Client: An exposed phenylalanine sits beside a proline in the middle of this site, on an AraC-type arabinose-binding/dimerisation domain-containing protein from Oscillospiraceae.

The target sequence is: MILEGGNIYNHSGLSRNWLHQDMLPGNVQMRRQVVYNATGYHYQEGCQFILVDHGGGCLIVNGDAYSLEAGSCCLLFVHHFYSIKPSQSVPLTLLSCLFSYSTYTFLTTISQFDFLSIDVPSPPNFANFSPQEMVHIQRIVAALSKPGIGANGKSIPFLLEWLTRLHRQIGLNKYHST

The starting minibinder is: DELERKALKLKREAKEEFGAQDPELDATIDRAFDIILNRYRRAKRDAEKSEDPAFDYFDNLIS

Here is the predicted structure of the unmutated complex.
């Protein structure tokens, strides 16, 4: 079954290869999705931010479960097979950002991130943003959602800021957990 | 240098389009280009005979 407005799935064609087929440098595809029912497993070629705008649920990545709430954010690569299960009481509203591996490689190189590898099977890069951080992230999302944002590298500052903030939040969680 | 000029042009255009209407996005653009330009200037000082692949990508992106 294919859900309207939720471009999740289906198995073969609808949700994959968008970025691959339209890959100009700096291209970004932003989507808002509302998930009413558990999805099947799928993957995306390229890099994908998933941000929870509203609701809650569970993200399953390569068999491991991650609890979702407003402010949950994950960076997924092609080797992350994932499924999304909304909670029973409220539909899960997601913001997805798809961008190329070449853009990702540039961003990590200039920022010197040391934890986000696309070549080695790894757990997803997952953290929860506070409500205060979400205010800033939503402004970045609004900018990335504007038509023409991929032209001539206009997306770069906003993708870099999102990566930087996610990297910082993952580090804070690691510190507090240990 | 031509890459630096193209990068500064992009910074200016982004600030005009997004920064003029939103001070937080204006600051985001400044932070991003501080990182990019400082990294480029360092790589340029250190490189003599080999290209930096990251800035080949960036040059193509903003050209």
């Amino acid at each position: 079954m294919i859900l309207e407005g939720g471009n999740i799935y289906n198995h073969s064609g609808l949700s994959r290869n968008w970025l691959h087929q339209d890959m100009l440098p700096g291209n970004v595809q932003m989507r808002r999705q509302v998930v009413y029912n558990a999805t099947g497993y799928h993957y995306q070629e390229g890099c994908q931010f998933i941000l929870v705008d509203h609701g809650g649920g569970c993200l399953i990545v390569n068999g491991d479960a991650y609890s979702l709430e407003a402010g949950s954010c994950c960076l997924l690569f092609v080797h992350h097979f994932y499924s999304i299960k909304p909670s029973q009481s409220v539909p899960l509203t997601l913001l997805s950002c798809l961008f190329s591996y070449s853009t990702y490689t540039f961003l990590t190189t200039i920022s010197q991130f040391d934890f986000l590898s696309i070549d080695v099977p790894s757990p997803p890069n997952f953290a929860n943003f506070s409500p205060q951080e979400m205010v800033h992230i939503q402004r970045i999302v609004a900018a990335l959602s504007k038509p023409g944002i991929g032209a001539n590298g206009k997306s770069i500052p906003f993708l870099l800021e999102w990566l930087t903030r996610l990297h910082r939040q993952i580090g804070l969680n690691k510190y507090h957990s240990t | 240098d031509e890459l630096e000029r193209k990068a500064l042009k992009l910074k200016r255009e982004a600030k005009e389009e997004f920064g003029a209407q939103d001070p937080e996005l204006d600051a985001t653009i400044d932070r991003a280009f501080d990182i990019i330009l400082n990294r480029y200037r360092r790589a340029k000082r250190d490189a003599e005979k080999s290209e930096d692949p990251a800035f080949d990508y960036f040059d193509n992106l903003i050209s």

How do they meet?

Consultant: The binder's second helix crosses that pair, target Phe158 and Pro157. Its first helix reaches target Lys154, and its third lies against target Phe106. Every structure and outcome here is a computed prediction, with no lab measurement behind it. Each mutant is compared with the parent, meaning the best design so far.

Client: How would you describe the impact of Glu17Lys, Glu24Tyr, Phe33Val and Phe55Trp on binding?

Consultant: Strongly negative, by prediction, and the parent stays. The mutant has no reliable placement on the target. Binder Glu17 and Glu24 normally form salt bridges with target Lys154 and Arg139, while binder Phe33 rests on target Pro157. Losing both acids plausibly hurts, but the four swaps can't be separated.

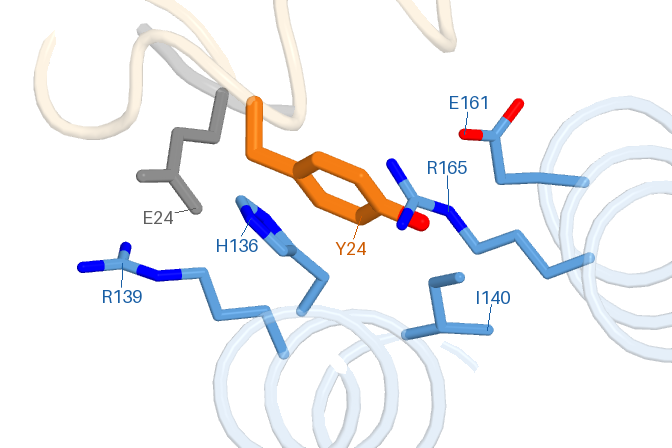
Glu24Tyr is overlaid on the parent's pose near target His136 and Arg139, with the old side chain gray, the new one orange and target residues blue. Only one of the repeated predictions is pictured each time, with dashes for its possible hydrogen bonds; the text counts only contacts that most of the models share.

Client: Would the Thr28Tyr and Tyr57His mutant bind more weakly than the parent, or more strongly?

Consultant: Probably neither; they are predicted roughly equal, so the parent stays. Binder Tyr28 trades threonine's contact with target Phe158 for Ile140 and a hydrogen bond to His136. Binder His57 loses tyrosine's packing and its hydrogen bond to target Thr103. A gain may be cancelling a loss.

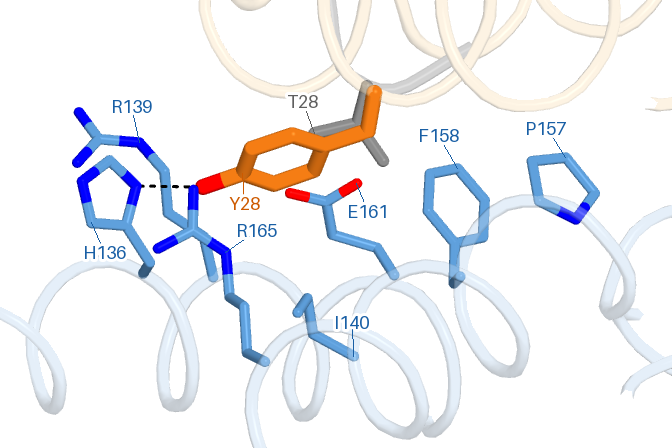
Thr28Tyr is shown with target His136, Ile140, Phe158 and Glu161.

Client: Would you expect Phe18Met and Glu24Gln to destabilise the complex?

Consultant: Yes, it is predicted to be less stable, so neither is kept. In the first helix, Met18 loses the ring's contact with target Ala143. Binder Gln24 hydrogen-bonds to target His136 and Arg139 but, being neutral, forms no salt bridge. Either loss could matter.

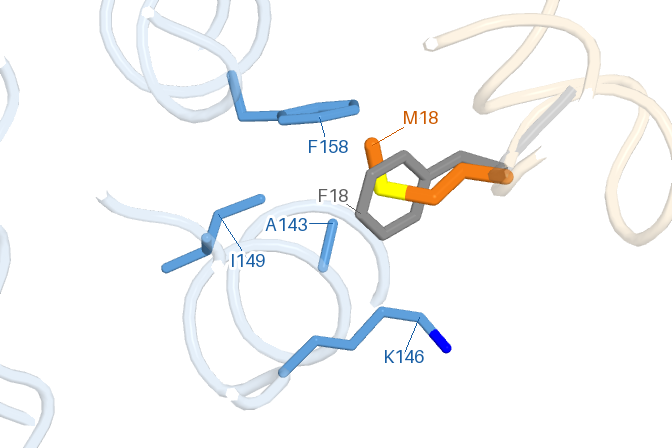
Phe18Met is shown among target Ala143, Lys146, Ile149 and Phe158.

Client: What impact would Phe18Pro, Glu24Lys, Arg31Asn and Ser63Asn have?

Consultant: A heavily negative one is predicted, with no dependable binding arrangement. Proline probably disturbs the first helix while removing a ring from target Phe158. Binder Lys24 would face the like charge of target Arg139, and binder Asn31 cannot keep the salt bridge to target Glu161. The binder's terminal Ser63 only grazes the target.

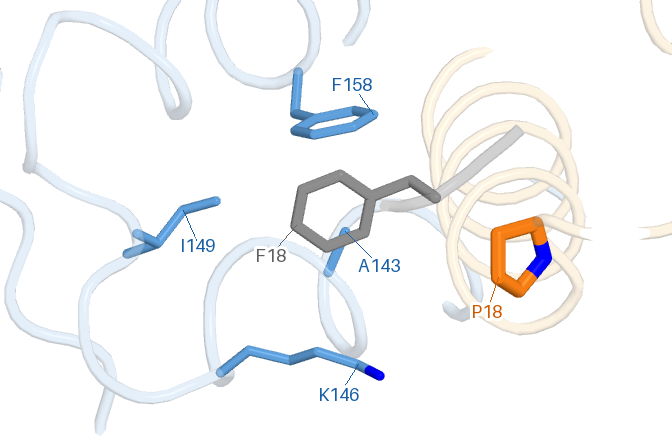
Phe18Pro is overlaid on the parent's pose beside target Ala143, Ile149 and Phe158.

Client: Would Leu10Glu with Arg31Lys bind more weakly or more strongly?

Consultant: About equally, the prediction says, so the parent stands. Binder Lys31 preserves the salt bridge to target Glu161, suggesting either positive side chain serves. Binder Glu10 gives up leucine's packing against target Gly153 and Lys154, with little apparent net cost.

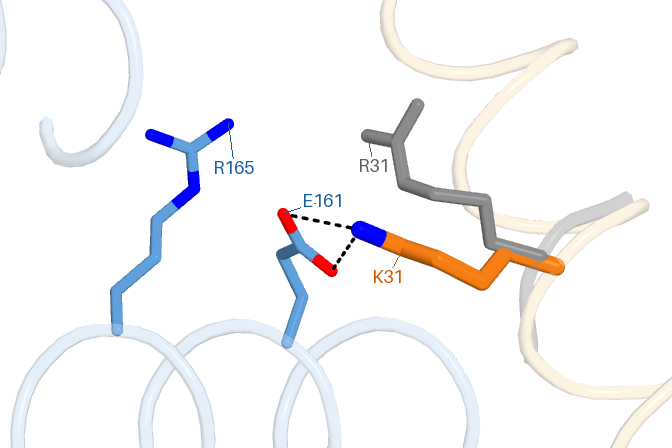
Arg31Lys is shown with target Glu161 and Arg165.

Client: Would Gln21Ile, Thr28Ile, Ala47Gly and Glu51Ser destabilise the complex?

Consultant: No, it is predicted to be stabilised, and this mutant becomes the parent. In the second helix, Ile28 keeps threonine's contacts with target Phe158 and Glu161 and adds Ile140 and Pro157. Binder Leu25 also reaches target Ala143. The other swapped positions make no lasting target contact, so better hydrophobic filling by Ile28 is the likeliest explanation, though it isn't isolated.

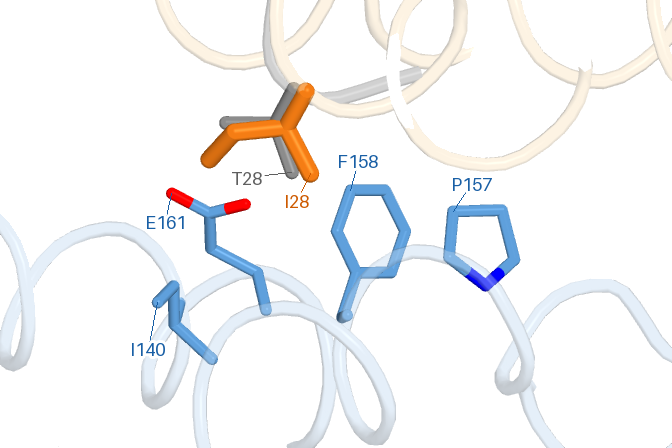
Thr28Ile is shown among target Ile140, Pro157, Phe158 and Glu161.

Client: How would Ile36Thr and Leu61Glu affect binding?

Consultant: Very negatively, by prediction; the mutant finds no convincing position. In the parent, Ile36 lies against target Phe106 and Ile110, and the third helix's Leu61 against target Gly153 and Ile156. Polar or charged replacements probably suit those nonpolar surfaces poorly.

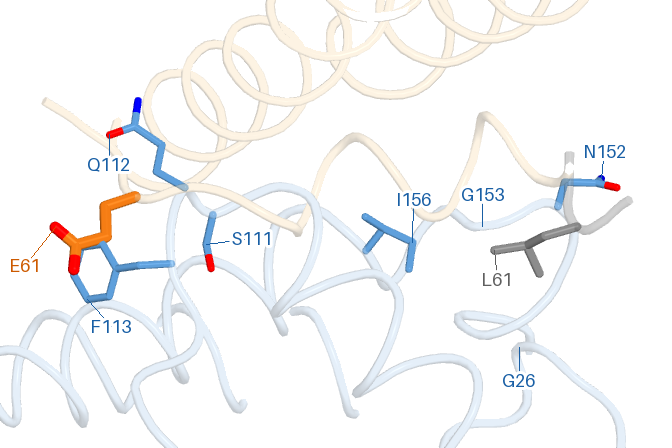
Leu61Glu is overlaid on the parent's pose near target Asn152, Gly153 and Ile156.

Client: Would Ile36Trp with Tyr57Asn be weaker than the parent, or stronger?

Consultant: Much weaker is the prediction, with no trustworthy placement. Tryptophan may be too bulky where binder Ile36 meets target Phe106 and Ile110. Asparagine, meanwhile, lacks the ring that binder Tyr57 spreads over target Pro25, Ser102, Thr103 and Phe106.

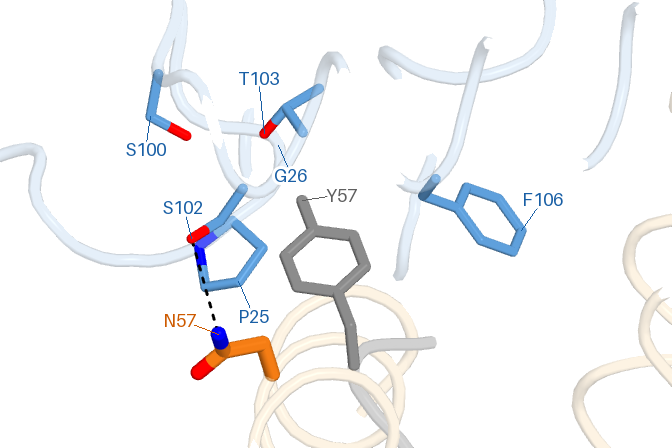
Tyr57Asn is shown with target Pro25, Ser102, Thr103 and Phe106.

Client: Would you expect Leu25Trp, Ile29Leu, Arg39Asp and Leu61Gly to destabilise the complex?

Consultant: Yes, severely, and the modelled binder has no settled position. Binder Leu25 and Ile29 both touch target Phe158, so reshaping them may spoil the central fit. Aspartate shortens the side chain lying on target Ile110, and glycine removes the one on target Ile156. No single swap can be blamed.

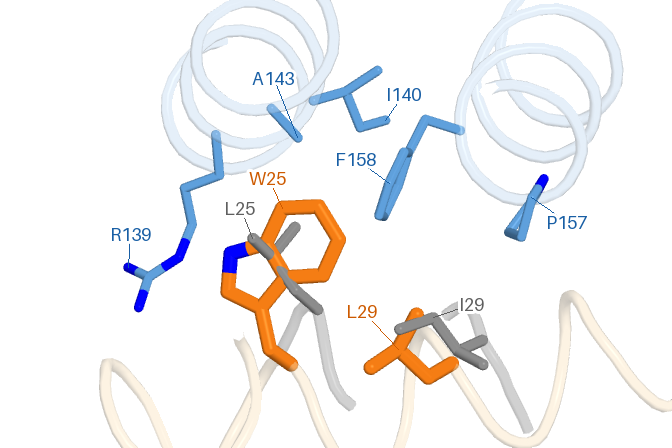
Leu25Trp and Ile29Leu are overlaid on the parent's pose by target Arg139, Pro157 and Phe158.

Client: What is the impact of Glu17Ser and Ala32Gln?

Consultant: Sharply negative in the prediction, leaving the binding geometry uncertain. Serine cannot keep binder Glu17's salt bridge to target Lys154. Binder Ala32 sits directly against target Pro157, where glutamine may not have room.

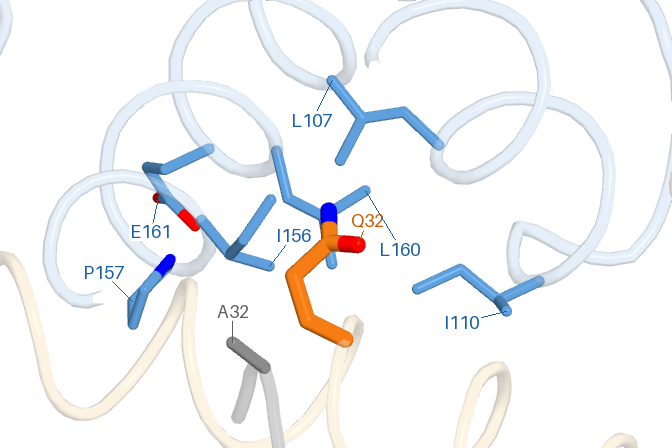
Ala32Gln is overlaid on the parent's pose near target Ile156, Pro157 and Leu160.

Client: Would Asp22Tyr with Leu25Ile bind more weakly or more strongly?

Consultant: More weakly, as modelled. In the binder's loop, Tyr22 leans on target Arg139 but loses aspartate's salt bridge. Binder Ile25 keeps target Phe158 while losing Arg139 and Ala143, perhaps because it branches closer to the backbone. A new salt bridge from binder Glu24 to target Arg165 apparently doesn't compensate.

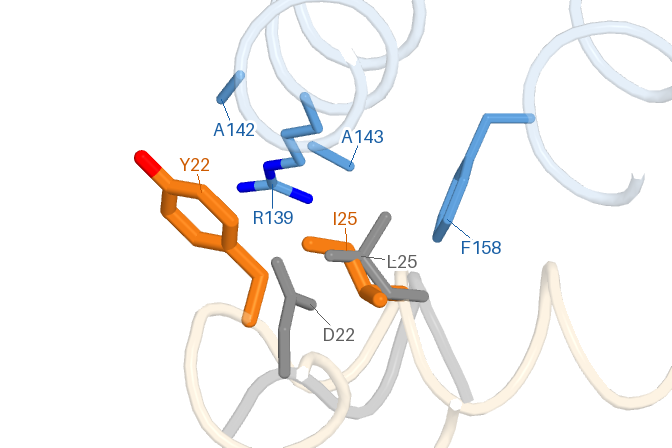
Leu25Ile and Asp22Tyr are shown with target Arg139, Ala143 and Phe158.

Client: Would Arg39Asp and Tyr57His destabilise the complex?

Consultant: Yes, greatly, and the modelled binder shifts. Binder Asp39 still touches target Ile110, but binder His57 holds no steady contact, and the third helix also loses packing on target Thr109 and Ile156. Since Tyr57His is tolerated alongside Thr28Tyr, either the charge reversal matters here or that earlier partner masks histidine's cost.

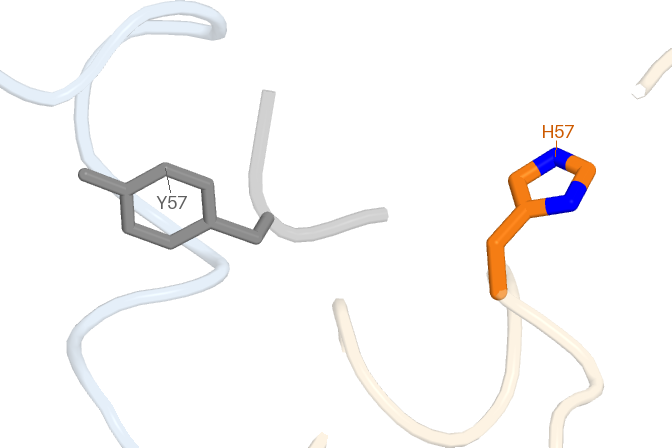
Tyr57His is shown with the parent overlaid on the mutant's pose and no target residue near enough to draw.

Client: How would you describe the impact of Phe18Tyr and Tyr57Phe?

Consultant: Negligible, by prediction, so the parent stays. Binder Tyr18 remains on target Phe158, trading Ala143 for Lys154. Binder Phe57 retains tyrosine's packing without the hydrogen bond to target Thr103, suggesting that the ring matters more than the hydroxyl.

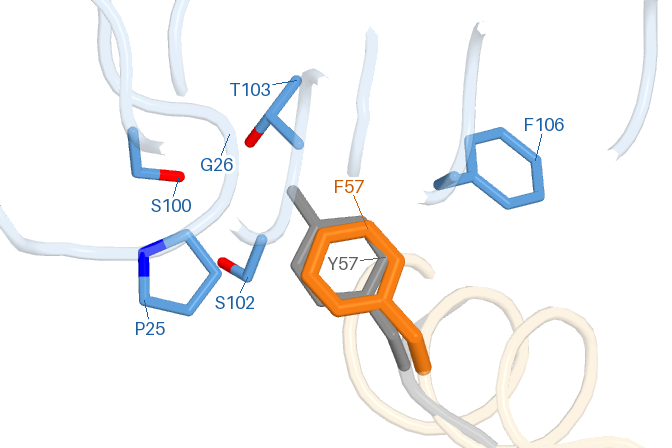
Tyr57Phe is shown against target Pro25, Ser102, Thr103 and Phe106.

Client: Would Leu25Tyr, Ala32Thr, Tyr57Ala and Phe58His make binding weaker or stronger?

Consultant: Far weaker, as computed. Binder Tyr25 adds hydrogen bonds to the target backbone at Arg139 and Ala143, and binder Thr32 does so at Pro157. However, binder Ala57 only brushes target Ser102, and binder His58 offers target Phe106 a more polar ring. Lost aromatic packing may outweigh the new bonds.

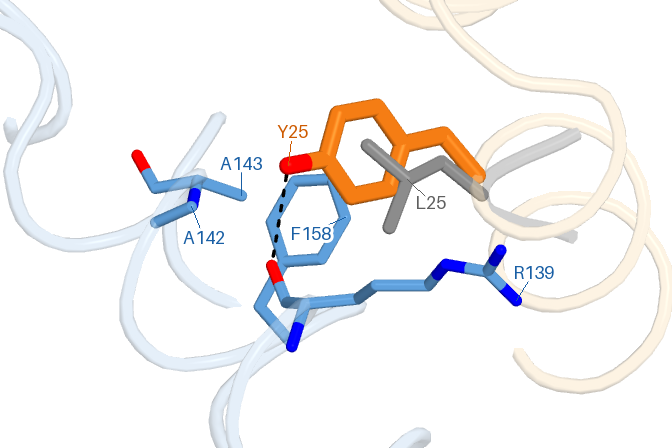
Leu25Tyr is shown with target Arg139, Ala143 and Phe158.

Client: Would you expect Ala32Ser and Asp46Asn to destabilise the complex?

Consultant: No, predicted stability is about the same, and the parent remains. Binder Ser32 seems small enough to keep alanine's place on target Pro157, adding a hydrogen bond to its backbone without evident benefit. Binder position 46 has no regular target contact either way.

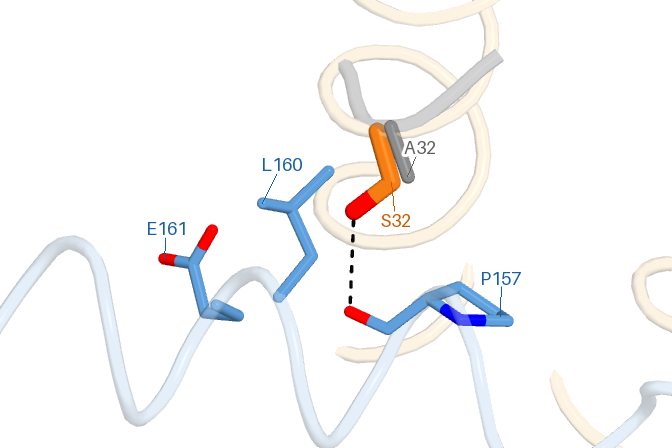
Ala32Ser is shown beside target Pro157, Leu160 and Glu161.

Client: What impact would Glu24Asp and Ile35Thr have?

Consultant: A positive one is predicted, making this mutant the parent. Binder Asp24 keeps the salt bridge to target Arg139 and the hydrogen bond to His136. Binder Thr35 touches target Ile110 and Leu160, as isoleucine does. Such similar contacts don't explain the gain or show which swap supplies it.

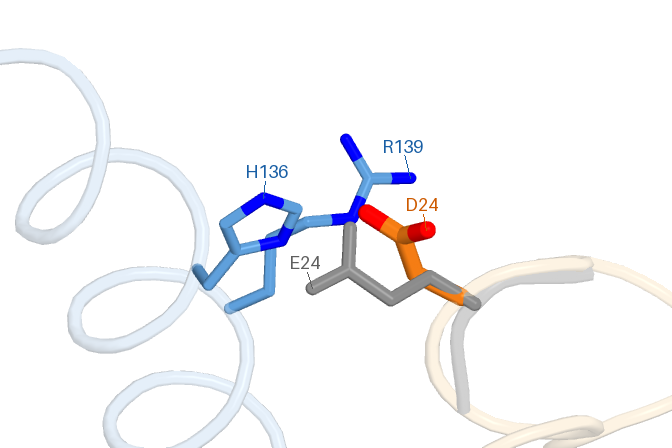
Glu24Asp is shown with target His136 and Arg139.

Client: Would Asp22Gln, Asp24Asn, Phe58Trp and Ile62Ser weaken binding or strengthen it?

Consultant: They are predicted to weaken it greatly, leaving no credible placement. Both binder acids that pair with target Arg139 become neutral, a plausible cause. Binder Trp58 might also crowd target Phe106, while binder Ile62 only skims target Asn152 and Gly153 in the parent.

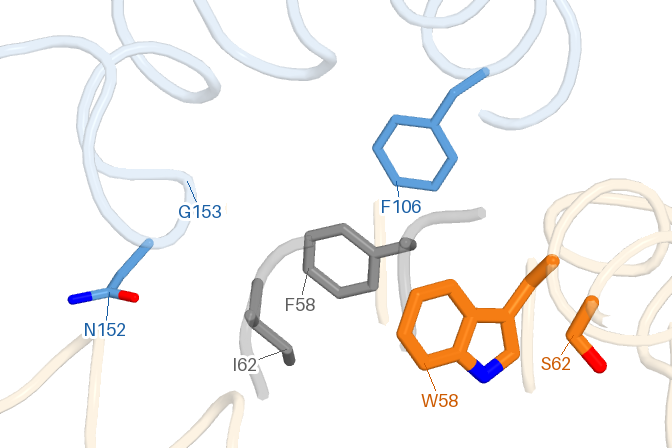
Phe58Trp and Ile62Ser are overlaid on the parent's pose near target Phe106, Asn152 and Gly153.

Client: Would Phe33Ile and Ile62Thr destabilise the complex?

Consultant: Yes, substantially, in a prediction that cannot place the binder reliably. Binder position 33 loses the ring resting on target Pro157, and the lightly engaged position 62 becomes more polar. Those modest contacts hardly explain so large a drop; either residue might also support the binder's own fold.

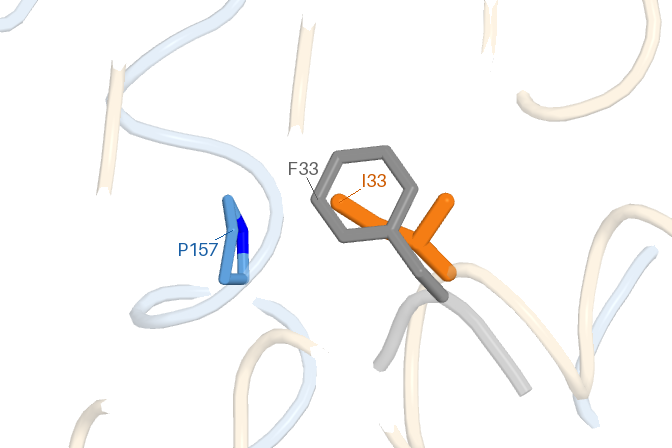
Phe33Ile is overlaid on the parent's pose beside target Pro157.

Client: Which design comes out best overall?

Consultant: The one carrying Gln21Ile, Glu24Asp, Thr28Ile, Ile35Thr, Ala47Gly and Glu51Ser. It is predicted to bind far better than the start, with a confidently modelled interface.

Its sequence is: DELERKALKLKREAKEEFGAIDPDLDAIIDRAFDTILNRYRRAKRDGEKSSDPAFDYFDNLIS

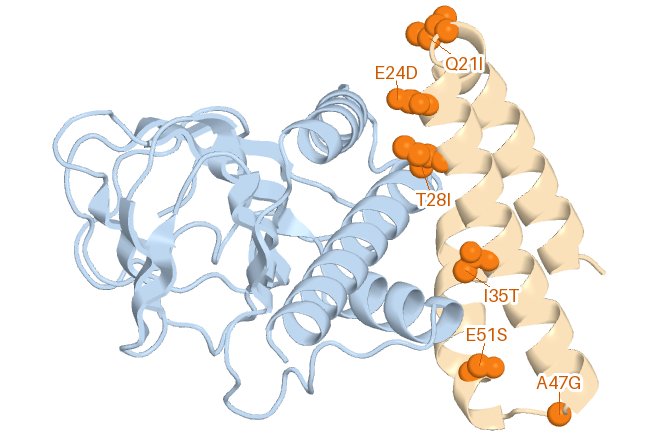
The whole final complex shows the target in pale blue and the binder in pale orange, with side chains that differ from the start as orange spheres.

Client: So what does this target want from a binder?

Consultant: The predictions favor hydrophobic cover over target Pro157 and Phe158, supplied by binder Phe18, Leu25, Ile28, Ile29 and Phe33, with a small alanine or serine at 32. Around target Phe106, Ile110 and Ile156, they favor binder Ile36, Phe58 and Leu61, plus tyrosine or phenylalanine at 57. At the rim they favor complementary charge: binder acids at 22 and 24 for target Arg139, an acid at 17 for target Lys154, and arginine or lysine at 31 for target Glu161.

They disfavor mutants that neutralise or reverse those acids, strip the rings from 18, 33 or 57, put bulky side chains at 25, 32 or 36, or give up the leucine at 61. Because every mutant combines swaps, each preference is an inference.